The target is a phage protein: MQVIKIEYEVTDHKLGGNYHFTEIAANVDAAVAYLEKNFTGLVDVTTDTVDYSDNPPVRVYHHTKERVDEDGDWDYPRETKIELYFEEVIE

The starting binder is a nanobody: QVQLAESGGGLVQPGGSLRLSCSASGGNTNFNVMGWYRQAPGKQRELVASINIFDGGITNYADSVKGRFTISRDNVEKRVYLEMNNLKPEDTAVYYCNAENWNDDYWGQGTQVTVSS

Residues are numbered sequentially along each chain, not by an antibody scheme. The site spans target strands and loops and the helix residue N38. The binder's CDR2 lies against the target's V10, Y19 and F21, while CDR3 reaches F39, T40 and the basic K65, R67 and R78. Framework residues meet the target's K14, L15 and E70. All structures here are computed, and every verdict on binding is a prediction from a modelled interface rather than a measurement.

Does E100Q with D105S improve predicted binding over the starting design? In CDR3, E100 forms salt bridges with the target's K65, R67 and R78, though it sits near the like-charged D12. D105 only grazes the target's R67 and V68. No, predicted binding declines sharply, and the variant cannot be placed reliably. Removing acids beside a basic patch is a plausible cause, but either mutation could be responsible.

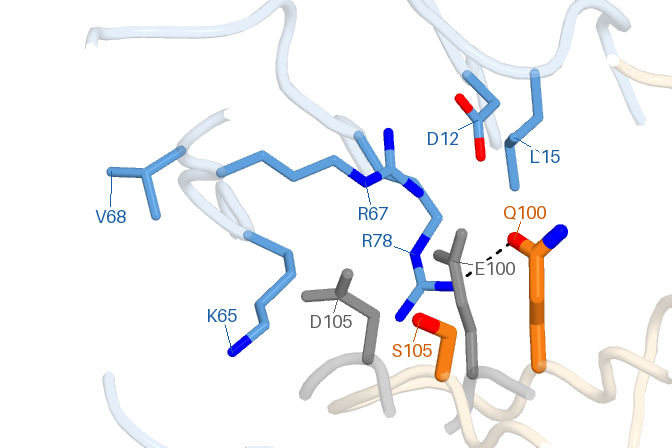
E100Q and D105S near the target's K65, R67 and R78, with old side chains gray, new ones orange and target residues blue. Throughout, dashed lines are the polar contacts of just the one model drawn; the discussion ignores those that don't recur across predictions.

Does F54Y with D105F compromise recognition? F54, in CDR2, rests on the target's V10, Y19 and F21, while D105 lies at the edge of the interface. Yes, predicted recognition is badly compromised. With no dependable model of the complex, the added hydroxyl and the swap of an acid for a bulky ring cannot be judged separately.

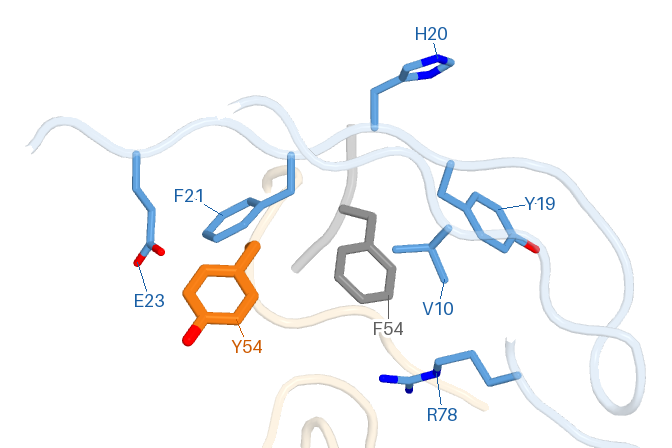
F54Y near the target's V10, Y19 and F21, with the variant laid onto the earlier design's pose.

Is the N30M, N103H variant predicted to be the better binder? N30, in CDR1, brushes the target's N38. N103, in CDR3, lies against the target's F39 and T40 and hydrogen-bonds to T40, including its backbone. No, it is predicted to be far worse, and no clear binding mode emerges. Histidine may fit poorly where the smaller amide sits, though N30M could contribute.

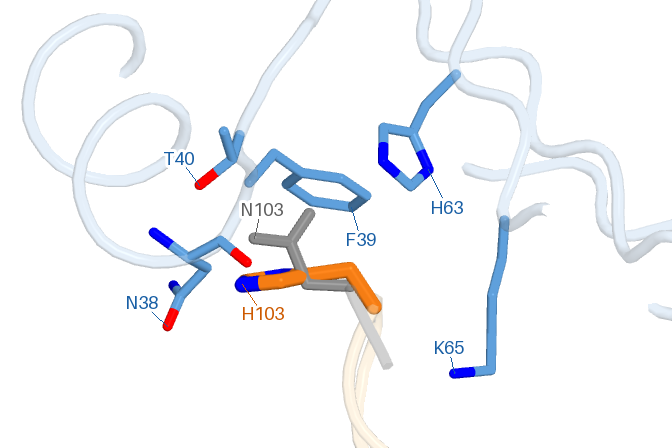
N103H beside the target's N38, F39 and T40.

Is N52G with D55E bad news for binding? In CDR2, N52 skims the target's Y19, while D55 leans on Y19 and hydrogen-bonds to the backbone of H20. No, it is neither good nor bad: predicted binding is about the same, so the starting design remains the current lead. G52 has no lasting contact, and E55 only brushes the target's Y19, H20 and F21. Gains elsewhere, such as the binder's V33 meeting the target's L15, may offset the losses.

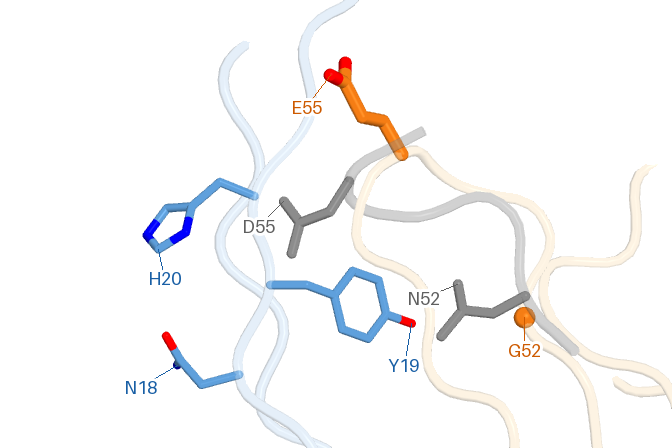
D55E and N52G near the target's N18, Y19 and H20.

Is it correct to say that N30W with F54Y outperforms the current lead? N30 has just its faint contact with the target's N38, and F54 covers V10, Y19 and F21. Correct, it is predicted to do better, and both mutations carry forward. Y54 covers the same residues, and W30 makes no consistent contact, so the contacts do not explain the gain. Tyrosine can evidently be accommodated, which casts suspicion on D105F in the earlier pairing.

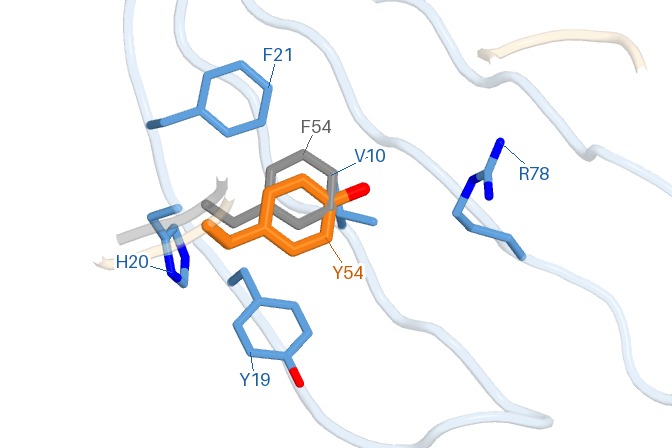
F54Y among the target's V10, Y19, F21 and R78.

Does Y54D with N101E improve predicted binding over the current lead? Y54 sits on the target's V10, Y19 and F21, and N101, in CDR3, uses its backbone to hydrogen-bond to the target's R78. No, predicted binding falls steeply. E101 keeps that bond, but D54 reaches only Y19. A short, charged side chain is probably a poor substitute for a ring on this largely nonpolar patch.

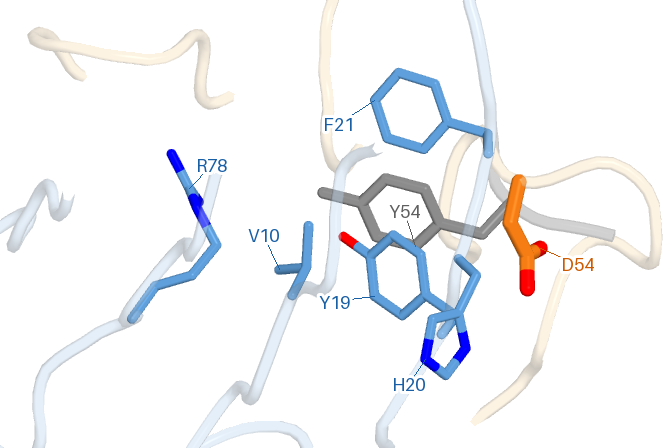
Y54D near the target's V10, Y19 and F21.

Does N32S with D55T compromise recognition? N32, in CDR1, rests against the target's R78, and D55 now just grazes Y19 and H20. Yes, predicted recognition suffers greatly. S32 hydrogen-bonds to R78 and T55 lies against Y19, so the local contacts do not account for the drop. It may reflect a shift of the whole binder, whose framework loses packing against the target's K14 and E70.

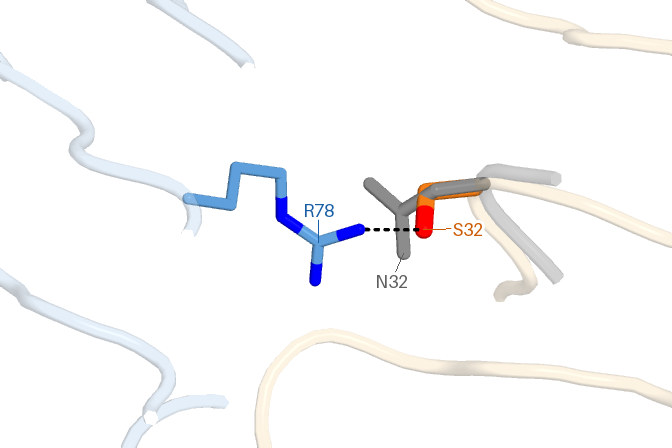
N32S beside the target's R78.

Is the variant with N32Q, G56R, G57D and N101D predicted to be the better binder? N32 and the backbone of N101 both contact the target's R78, while the CDR2 glycines have no regular partner. Yes, it is predicted to be better, and it becomes the current lead. Q32 only brushes R78, R56 and D57 stay clear of the target, and D101 keeps the backbone bond. The binder's Y54 now hydrogen-bonds to R78, and its W102 lies against that arginine. This closer fit may explain the gain, but no single mutation can be credited.

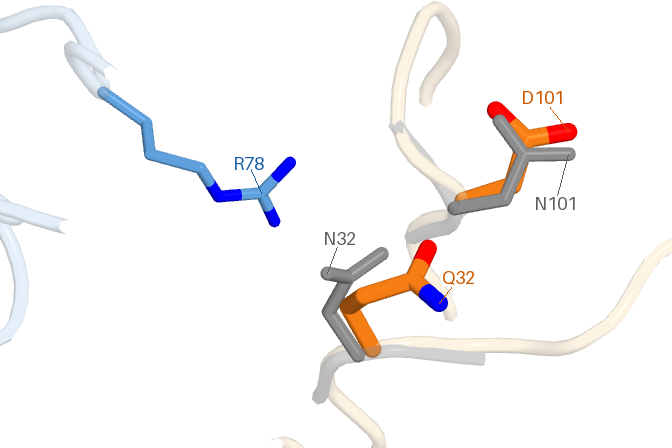
N101D and N32Q around the target's R78.

Is combining S50V, Y54T, E100P and D105N bad news for binding? S50, in CDR2, skims the target's L15, and Y54 engages V10, Y19, F21 and R78. E100 forms salt bridges with the target's R67 and R78, and D105 now pairs with K65. Yes, the prediction is very bad news, and the complex cannot be modelled with confidence. Losing the ring and the acids probably weakens the nonpolar and charged parts of the interface together, and proline may also distort CDR3.

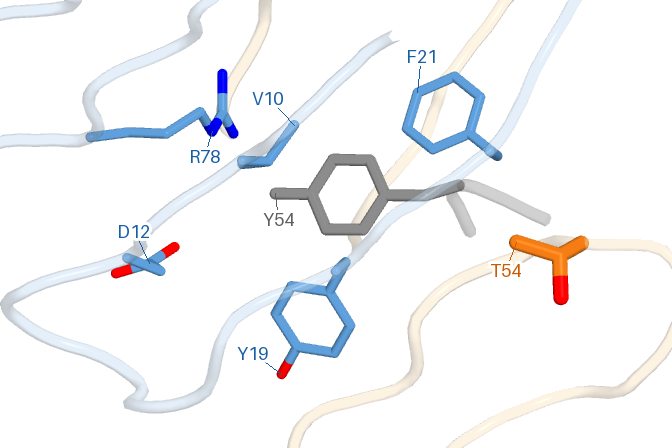
Y54T near the target's V10, Y19, F21 and R78, with the variant laid onto the earlier design's pose.

Is it correct to say that S50G with D55N outperforms the current lead? S50 lightly touches the target's L15, and D55 rests on F21. Incorrect, it is predicted to underperform by a wide margin. G50 still skims L15, and N55 hydrogen-bonds to the backbone of the target's H20. The binder's L47 leaves L15 and its N52 loses a hydrogen bond to Y19, but framework contacts form elsewhere, so the cause is unclear.

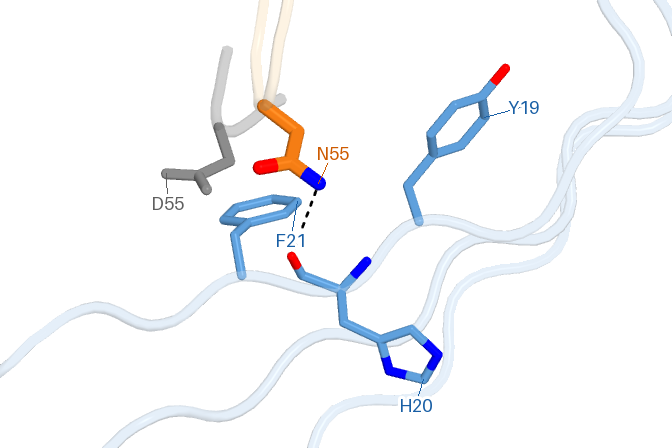
D55N near the target's Y19, H20 and F21.

Does D55G with I58V improve predicted binding over the current lead? In CDR2, D55 lies against the target's F21 and I58 against Y19. Yes, predicted binding improves, and both mutations are kept. G55 only grazes F21, and V58 stays on Y19. The binder's Y54 gains a hydrogen bond to the target's D12 and packs against D12 and R78. Smaller neighbours may let the tyrosine settle more fully into the site.

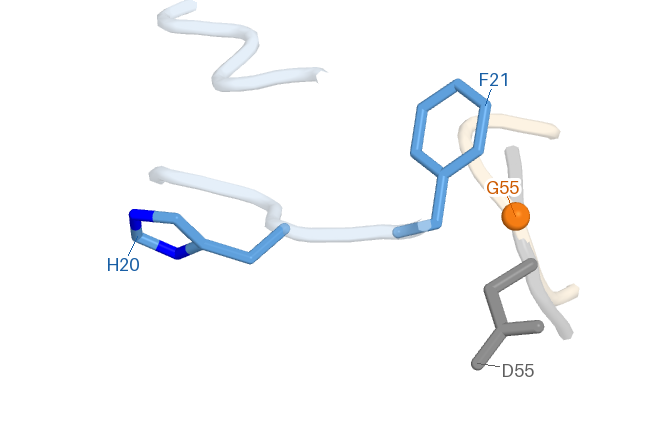
D55G beside the target's H20 and F21.

Does Y54L with G55R compromise recognition? Y54 packs against the target's V10, D12, Y19, F21 and R78 and hydrogen-bonds to D12 and R78, while G55 brushes F21. Yes, predicted recognition is severely compromised. L54 retains only Y19 and F21, and R55 lies against Y19 as the binder's N52 and V58 lose their packing there. Leucine lacks tyrosine's reach and hydroxyl, and arginine may crowd the loop.

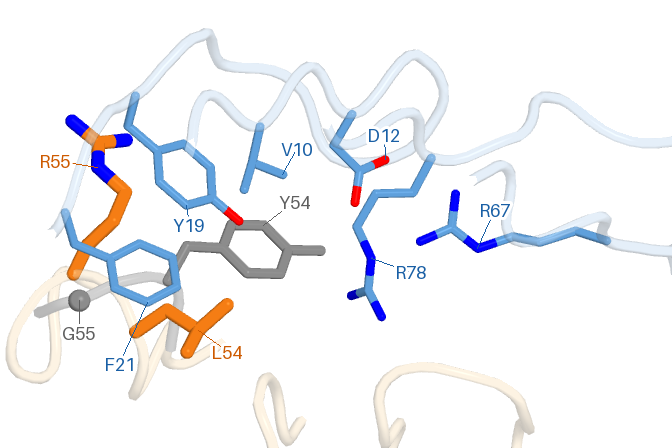
Y54L and G55R near the target's V10, D12, Y19 and F21.

Is the variant with Y54F, E100R, D101E and W102L predicted to be the better binder? Y54 bonds to the target's D12 and R78, E100 pairs with R67 and R78, and the backbone of D101 bonds to R78. W102, in CDR3, packs against the target's V10, F21, F39 and R78, and its backbone also bonds to R78. No, it is predicted to be much worse, with no trustworthy placement. An arginine facing the basic patch should be repelled, and leucine covers less surface than tryptophan, but the effects cannot be separated.

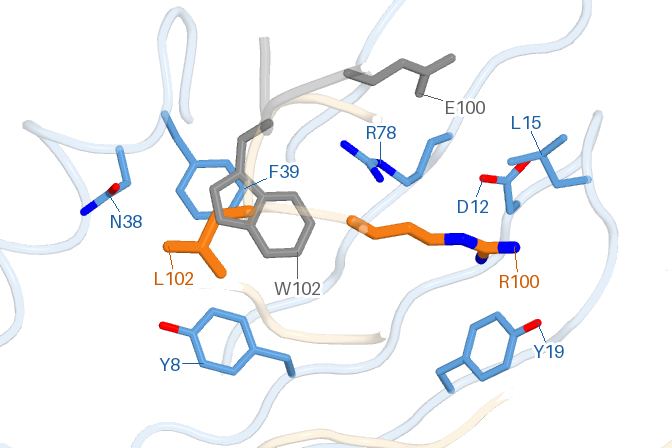
W102L and E100R near the target's D12, F39 and R78.

Is Y54F with W102S bad news for binding? Both original rings contact the target's V10, F21 and R78, with Y54 also reaching D12 and Y19, and W102 reaching F39. Yes, it is bad news, as predicted binding is plainly weaker. The binder shifts: F54 now meets the target's Y8, F21, N38 and F39, while S102 touches F39 and hydrogen-bonds to T40 and H63. The binder's E100 and D101 lose their bonds to R78, suggesting that the original rings help hold it in register.

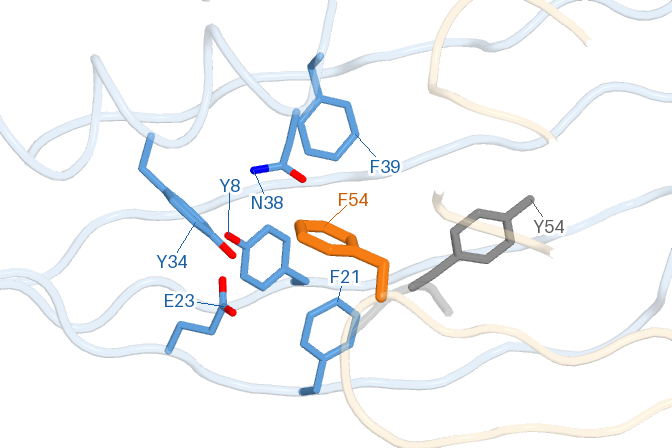
Y54F near the target's Y8, F21, N38 and F39, with the old binder laid onto the new pose.

Is it correct to say that combining Q32N, Y54F, V58I and W102F outperforms the current lead? Q32 grazes the target's R78, V58 rests on Y19, and Y54 and W102 share V10, F21 and R78. Incorrect, it is predicted to fall far short. N32 hydrogen-bonds to R78 and I58 stays on Y19. F54 keeps most of the packing but has no hydroxyl for D12 or R78, and F102 touches only F39. Aromatic character alone seems insufficient at these positions.

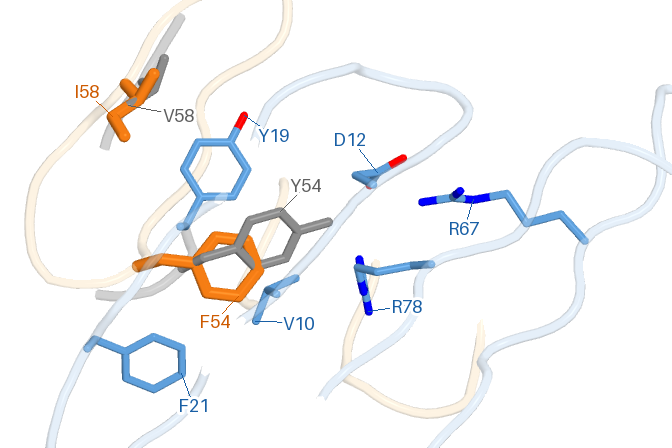
Y54F and V58I near the target's V10, D12, Y19 and R78.

Does combining W30N, N52P, Y54F and W102F improve predicted binding over the current lead? W30 has no stable contact, and N52 packs against the target's L15 and Y19 and hydrogen-bonds to Y19. Y54 and W102 together span the target's surface from Y19 to F39. No, predicted binding drops heavily. N30 brushes the target's Y34, and P52 rests on Y19 without the hydrogen bond. F54 touches only F21, and F102 only N38 and F39. Neither ring reaches V10 or R78, a likely part of the loss.

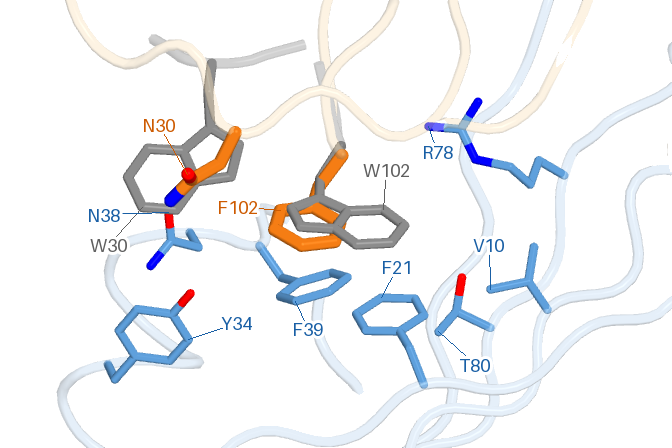
W102F and W30N near the target's F21, Y34, N38 and F39.

Does N103R with D105E compromise recognition? N103 lies against the target's F39 and T40 and hydrogen-bonds to H63 and the backbones of N38 and T40. D105 forms a salt bridge with the target's K65. Yes, predicted recognition is greatly impaired, and no reliable pose is found. As with histidine, a larger residue may not fit at position 103, although the longer acid at 105 could also be at fault.

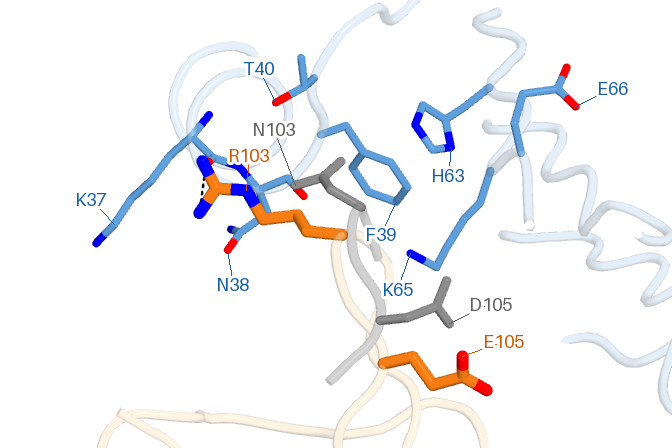
N103R and D105E near the target's N38, T40, H63 and K65.

The best design overall carries N30W, N32Q, F54Y, D55G, G56R, G57D, I58V and N101D. It has a confidently modelled interface and is predicted to bind far better than the start: QVQLAESGGGLVQPGGSLRLSCSASGGNTWFQVMGWYRQAPGKQRELVASINIYGRDVTNYADSVKGRFTISRDNVEKRVYLEMNNLKPEDTAVYYCNAEDWNDDYWGQGTQVTVSS

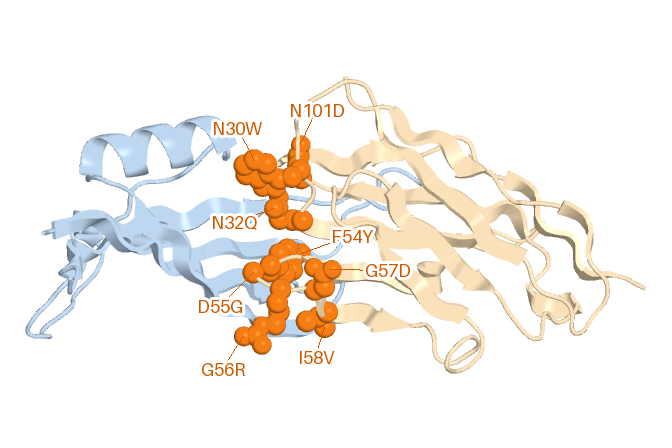
The final complex, with the target pale blue, the binder pale orange and side chains that differ from the start as orange spheres.

The predictions favor a pair of large rings over the target's V10, F21 and R78. At binder position 54 they favor tyrosine, which also covers Y19 and hydrogen-bonds to D12 and R78. At 102 they favor tryptophan, which extends to F39. The target's K65, R67 and R78 appear to want acids, supplied by the binder's E100 and D105, while a compact amide at 103 suits the target's N38, T40 and H63. In CDR2, the favored design has glycine at 55, with N52 and V58 against the target's Y19. The binder's V33 and L47 give the target's L15 nonpolar cover.

The models argue against shrinking either ring, removing or reversing the charge at 100, enlarging 103 or replacing D105. Because mutations always come in combination here, these preferences are inferences, and they are weakest for W30, R56 and D57, which make no sustained contact with the target.